Client: What is the target?

Consultant: A PrcB C-terminal domain-containing protein from Bacteroidales, possibly just one domain of it.

Client: The target sequence is: MCACDSESEDFIYKEYELPAKAGALELDIETDKAVLINDEAEFQRVFSNFPNAKAVDFKNYTLLLVKGVSTSGIRSIEKTILKTDNKYMFTIQVNKNIAAVMEPWCLAYIIPKTSEENIILSVTYELL

The starting minibinder, of 89 residues, is: MDPDEREAERLAEESPELKEAYERFKNKLRELEESGKIKEGERVSFAHRLIGPGLLKWAETEEEKQKVARLMQLVRRMFKKFLRRVRRQ

Predicted starting complex, target first:
Amino acid sequence: MCACDSESEDFIYKEYELPAKAGALELDIETDKAVLINDEAEFQRVFSNFPNAKAVDFKNYTLLLVKGVSTSGIRSIEKTILKTDNKYMFTIQVNKNIAAVMEPWCLAYIIPKTSEENIILSVTYELL
Amino acid sequence: MDPDEREAERLAEESPELKEAYERFKNKLRELEESGKIKEGERVSFAHRLIGPGLLKWAETEEEKQKVARLMQLVRRMFKKFLRRVRRQ
Repeated sequence: MCACDSESEDFIYKEYELPAKAGALELDIETDKAVLINDEAEFQRVFSNFPNAKAVDFKNYTLLLVKGVSTSGIRSIEKTILKTDNKYMFTIQVNKNIAAVMEPWCLAYIIPKTSEENIILSVTYELL
Repeated sequence: MDPDEREAERLAEESPELKEAYERFKNKLRELEESGKIKEGERVSFAHRLIGPGLLKWAETEEEKQKVARLMQLVRRMFKKFLRRVRRQ
């Protein structure tokens, strides 16, 4: 994994490989919000149905999750991630099509150890 | 007027920092259109890279962060519309 669109040269983020596709990924977390997992106990609770979920070094890193459900089919998901100092801005645009389905999605990132106050999240749904 | 533009203008009036960022974005779009240097702004991330770092440094309260998040959504959509309008066939 490499950093994309970074204004900083240090480690920015790494995509976390989820243990299942979004449709089969039943995580007990809020939608359209940044959910930060910072310890093993919380990780085990959230991923209790997925014993094969890859481990995260929570001494040095945070697992950031963003989950949502589109009210129609998903054509694409566009993301922009910026880091300045110890703050992050995540902008997610879910481009929908007209298919009449409820389609879940989930994005996951490993980032340097941090807390909620350092994250700005924006999720938008647009019908194309 | 584009609804996104109308909302962005209203939001920009809520603080000097939001207004400065939004005006910088608008000025850059005008420059790209007038100069014909559209390729400099071709990437969808252009708006975030132009004004995002300054806004990210500025916003500290939850209210400020929510306003930044909203402005970035609006300018991203405006930029996509701009690119569609100015591209040649």

Where does it sit?

Consultant: Its third and fourth helices lie across a site made mostly of strands, spanning the target's E78 to Q93 and E116 to L128. All structures and outcomes here are computed predictions, not measurements. Each step changes the binder and is compared with the incumbent, the best design so far.

Client: What do A69Y and Q73E do?

Consultant: They are expected to reduce affinity. In helix 4, A69 rests against the target's S122, while Q73 hydrogen bonds to S122 and the V123 backbone. The variant cannot be placed reliably. Tyrosine may crowd the strand, or glutamate may suit it poorly.

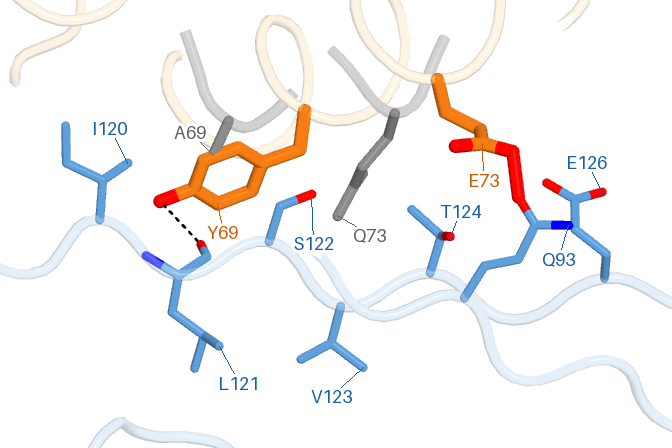
A69Y and Q73E near the target's S122 and V123, with old side chains gray, new ones orange and target residues blue. Here and below, any dashes link polar atoms that lie close in one sampled model; some don't hold up in repeat predictions, and the text doesn't count them.

Client: And M72L?

Consultant: This is expected to reduce affinity too. M72, in helix 4, only grazes the target's M89, yet with leucine the binder's position becomes uncertain. So faint a contact hardly explains that.

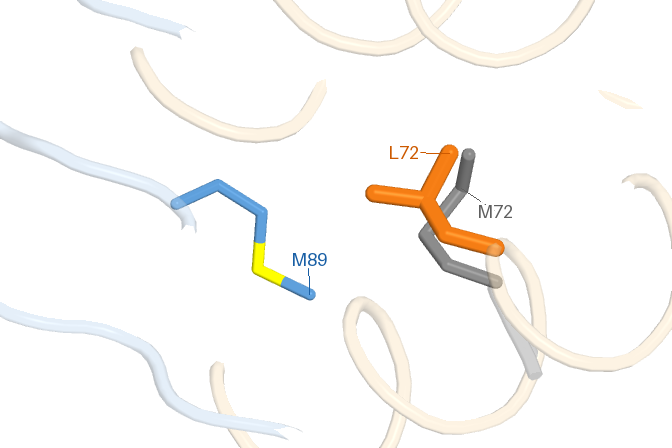
M72L beside the target's M89.

Client: What about V44A with H48D, in helix 3?

Consultant: Expect reduced affinity. V44 brushes the target's E78, while H48 lies against T80, L82 and M89 and hydrogen bonds to T91. No dependable complex emerges, and the effects of the two changes cannot be separated.

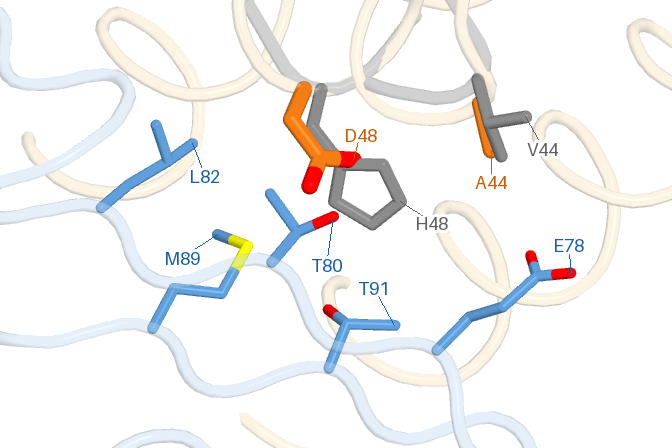
V44A and H48D, overlaid on the incumbent's pose, with the target's E78, T80, L82 and T91.

Client: K57I and K65Y?

Consultant: Together they are expected to reduce affinity. K57, in helix 3, touches the target's T84. K65, in helix 4, lies along I120 and donates a hydrogen bond to the E117 backbone. Both positive charges go, and the variant's placement is unclear.

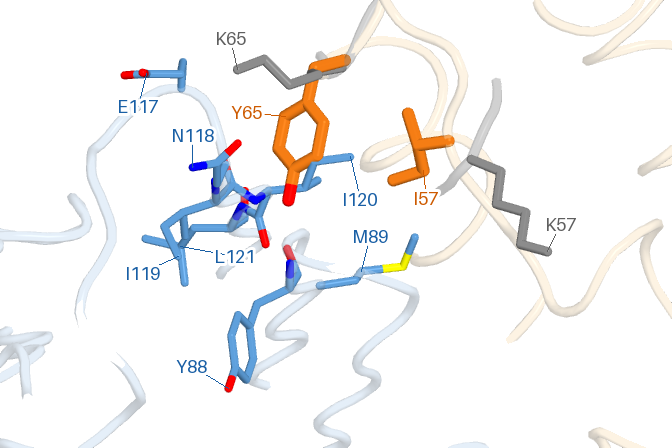
K57I and K65Y, overlaid on the incumbent's pose, with the target's E117 and I120.

Client: A59S with V68H?

Consultant: Affinity is expected to fall. The loop residue A59 bonds through its backbone to the target's K87, and V68, in helix 4, meets I120. A larger, polar histidine may disrupt that nonpolar contact, but there is no trustworthy pose to check.

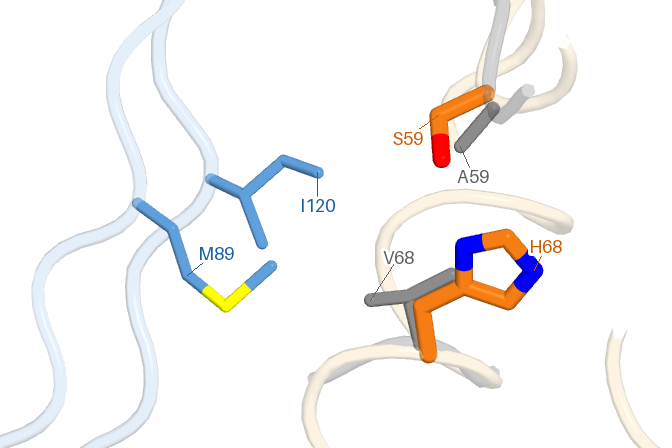
A59S and V68H, overlaid on the incumbent's pose, with the target's M89 and I120.

Client: P53L and K65L?

Consultant: The pair is expected to reduce affinity. P53, in helix 3, sits against the target's L82, and leucine at 65 cannot supply lysine's hydrogen bond to E117. Either change could account for the unresolved binding mode.

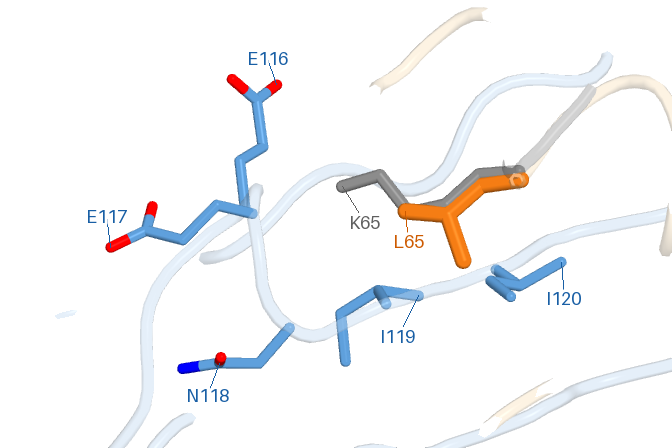
K65L, overlaid on the incumbent's pose, with the target's E117 and I120.

Client: How about V44P with R77T?

Consultant: These are expected to enhance affinity, and both carry forward. P44 skims the target's E78 as valine did, while T77, in helix 4, gives up arginine's contact with E126. The binder's K65 gains a bond to the target's I119 backbone, and Q73 loses its bond to V123. Proline may steady the start of helix 3, though neither change is isolated.

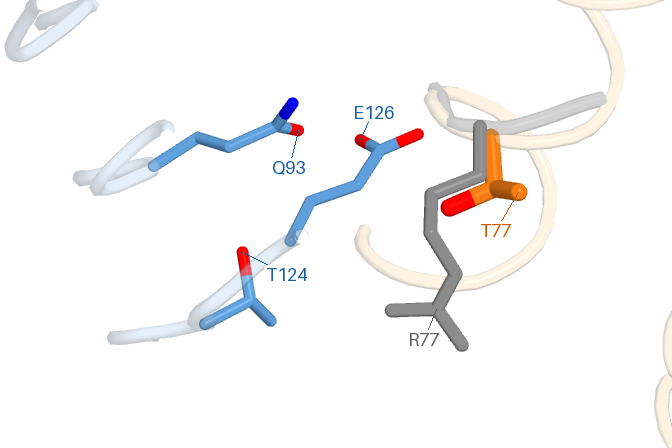
R77T near the target's Q93, T124 and E126.

Client: A59R and E60Q, in the loop?

Consultant: They are expected to reduce affinity sharply. A59 bonds to the target's K87, and E60 forms a salt bridge with it. The variant has no clear pose. Removing a negative charge and adding a positive one beside that lysine plausibly turns attraction into repulsion.

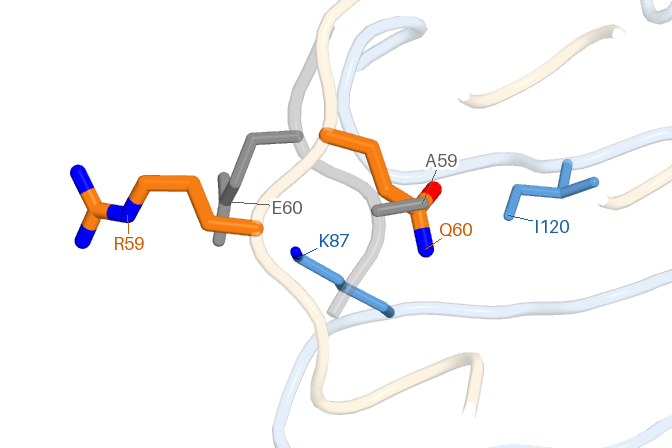
A59R and E60Q, overlaid on the incumbent's pose, with the target's K87 and I120.

Client: K65M alone?

Consultant: Expect a large reduction in affinity. K65 now bonds to the backbones of the target's E117 and I119 while touching I120. Methionine has similar reach but no charged tip, and no reliable placement remains, suggesting that the tip matters.

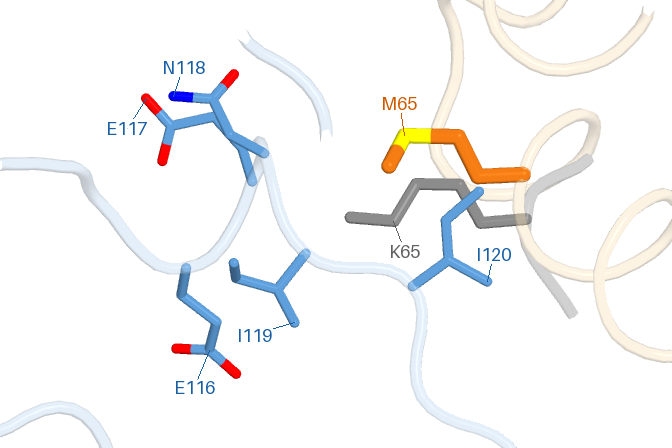
K65M with the target's E117, I119 and I120.

Client: L56F with R76Y?

Consultant: These are expected to reduce affinity greatly. L56, in helix 3, nestles among the target's K83, T84, K87, Y88, M89 and I120. R76, in helix 4, forms a salt bridge with E78 and a hydrogen bond with Q93. The new arrangement is uncertain: phenylalanine may not fit, or the lost charge may be costly.

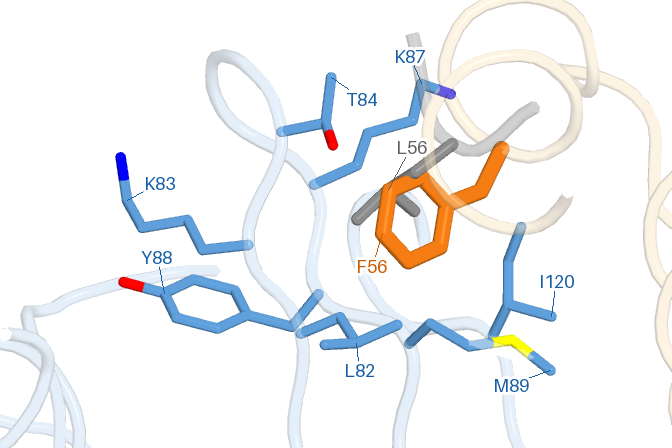
L56F among the target's T84, K87, Y88, M89 and I120.

Client: K65R and K80N?

Consultant: The combination is expected to enhance affinity and becomes the incumbent. R65 keeps the charge, the bond to the target's E117 backbone and the I120 contact, losing the I119 bond but also leaning on E117. In helix 4, N80 trades lysine's salt bridge with E78 for a hydrogen bond to Q93 and contact with E126. The binder's Q73 switches its bond from the target's S122 to V123. Either change could drive the gain.

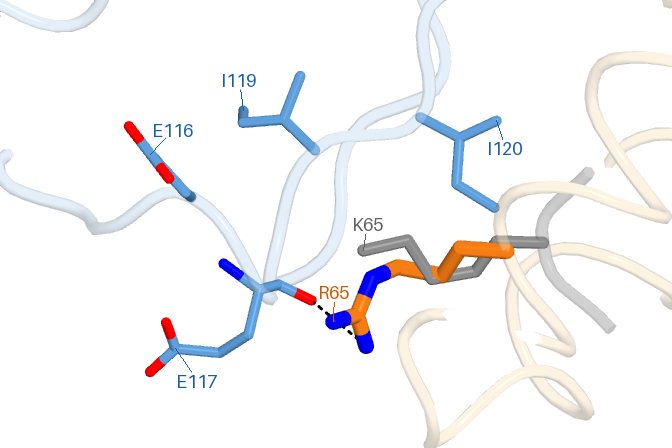
K65R with the target's E117, I119 and I120.

Client: H48M with R65L?

Consultant: Affinity is expected to drop steeply. M48 still touches the target's T80 and T91, but loses L82, M89 and the T91 hydrogen bond. L65 retains only I120. The binder shifts, drawing its P44 and P53 away from their partners. Losing the charge at 65 may contribute, as K65M suggests.

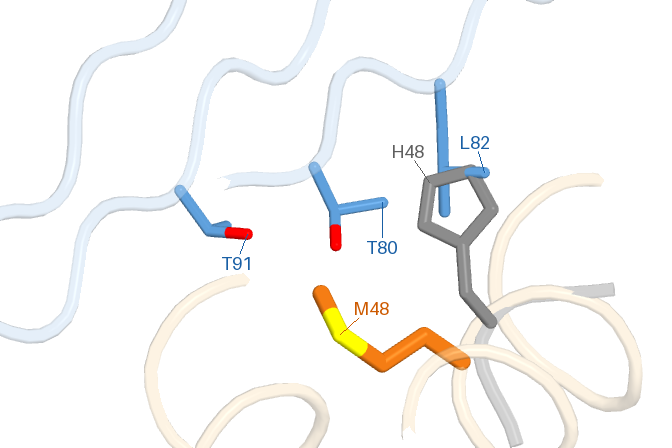
H48M with the target's T80, L82 and T91.

Client: R65W by itself?

Consultant: It is expected to reduce affinity by a wide margin. Arginine's contacts with the target's E117 and I120 give way to an undetermined pose. Apparently a large ring cannot replace a flexible, charged side chain here.

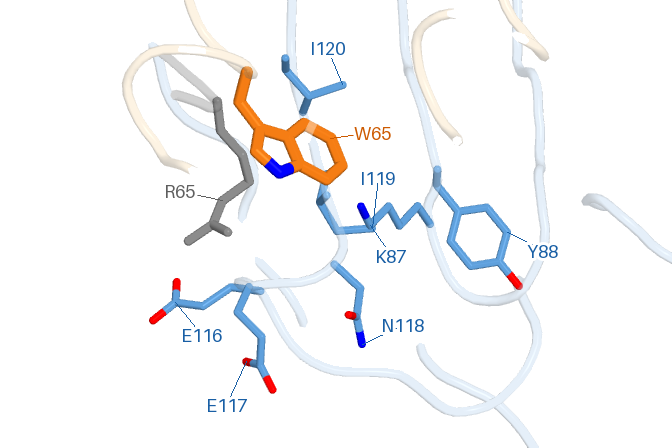
R65W near the target's E116, E117 and I120.

Client: P44T and R65Q?

Consultant: Reduced affinity is expected. T44 keeps contact with the target's E78 but loses the one P44 now makes with Q93. Q65 preserves the E117 backbone bond and the I120 contact, but no longer leans on E117. That bond alone may not suffice, though P44T clouds the comparison.

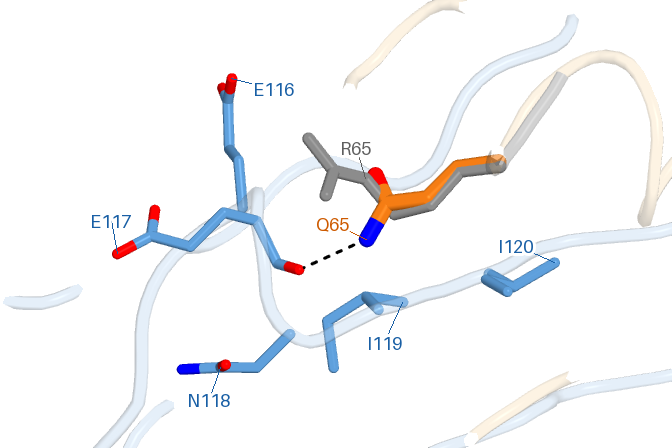
R65Q with the target's E117 and I120.

Client: And H48D on its own?

Consultant: It is expected to enhance affinity greatly, and it carries forward. Histidine touches the target's T80, L82, M89 and T91 and hydrogen bonds to T91, whereas aspartate merely touches T91. The contacts do not explain the gain. The same change fares poorly alongside V44A in the starting design, so its partner change or the background probably matters.

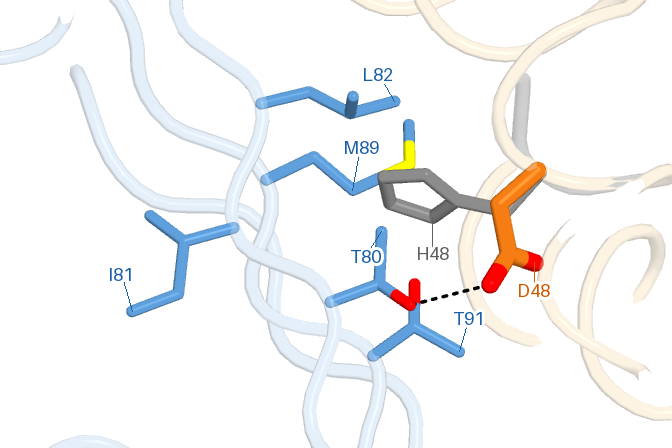
H48D with the target's T80, L82, M89 and T91.

Client: R76T with T77N?

Consultant: They are expected to reduce affinity substantially. In the incumbent, R76 lies on the target's T91 and bonds to Q93, while T77 bonds to E126. T76 instead meets T124, which N77 scarcely reaches, and the binder's N80 also loses a bond to E126. This polar network seems to come apart.

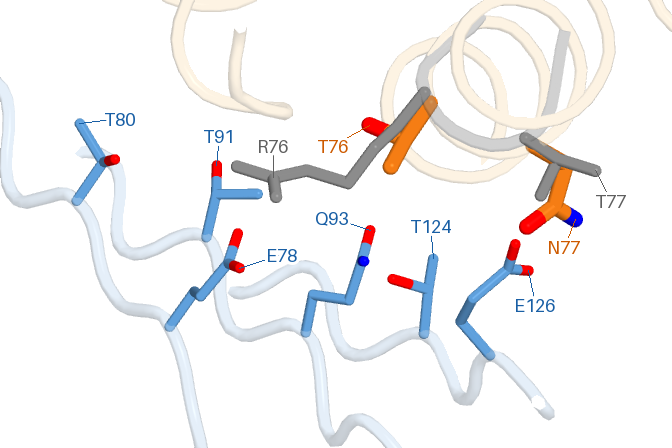
R76T and T77N with the target's T91, Q93, T124 and E126.

Client: Which design is best overall?

Consultant: The one carrying V44P, H48D, K65R, R77T and K80N. It has a confidently modelled interface and is expected to enhance affinity greatly over the start.

Its sequence is: MDPDEREAERLAEESPELKEAYERFKNKLRELEESGKIKEGERPSFADRLIGPGLLKWAETEEERQKVARLMQLVRTMFNKFLRRVRRQ

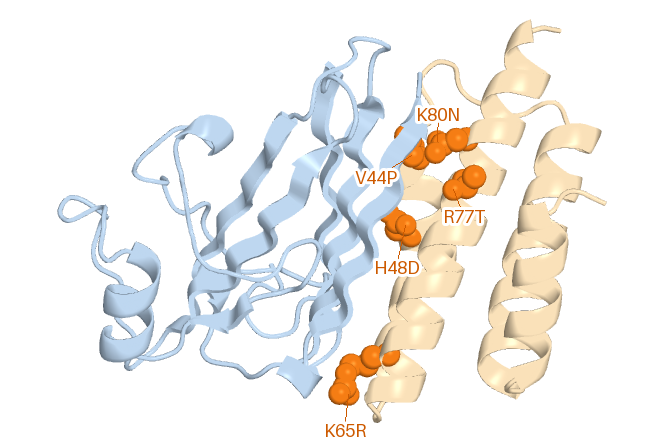
The whole final complex, with the target pale blue, the binder pale orange and side chains that differ from the start as orange spheres.

Client: So what does this target want from a binder?

Consultant: The predictions favor a nonpolar center, with the binder's P53, L56, V68 and M72 covering the target's L82, M89 and I120. At one edge they favor a long, positive side chain at binder position 65, reaching the target's E117 backbone, and an acidic residue at 60 near the target's K87. At the other, they favor polar partners for the target's Q93 and E126, supplied by the binder's R76, T77 and N80. In this setting aspartate beats histidine at 48, and proline at 44 accompanies a gain.

They argue most clearly against nonpolar or aromatic residues at 65, and against leucine at 72. On paired changes only, they also discourage bulkier residues at 56, 68 and 69, positive charge at 59, and replacing R76. As H48D shows, more contacts need not mean higher predicted affinity.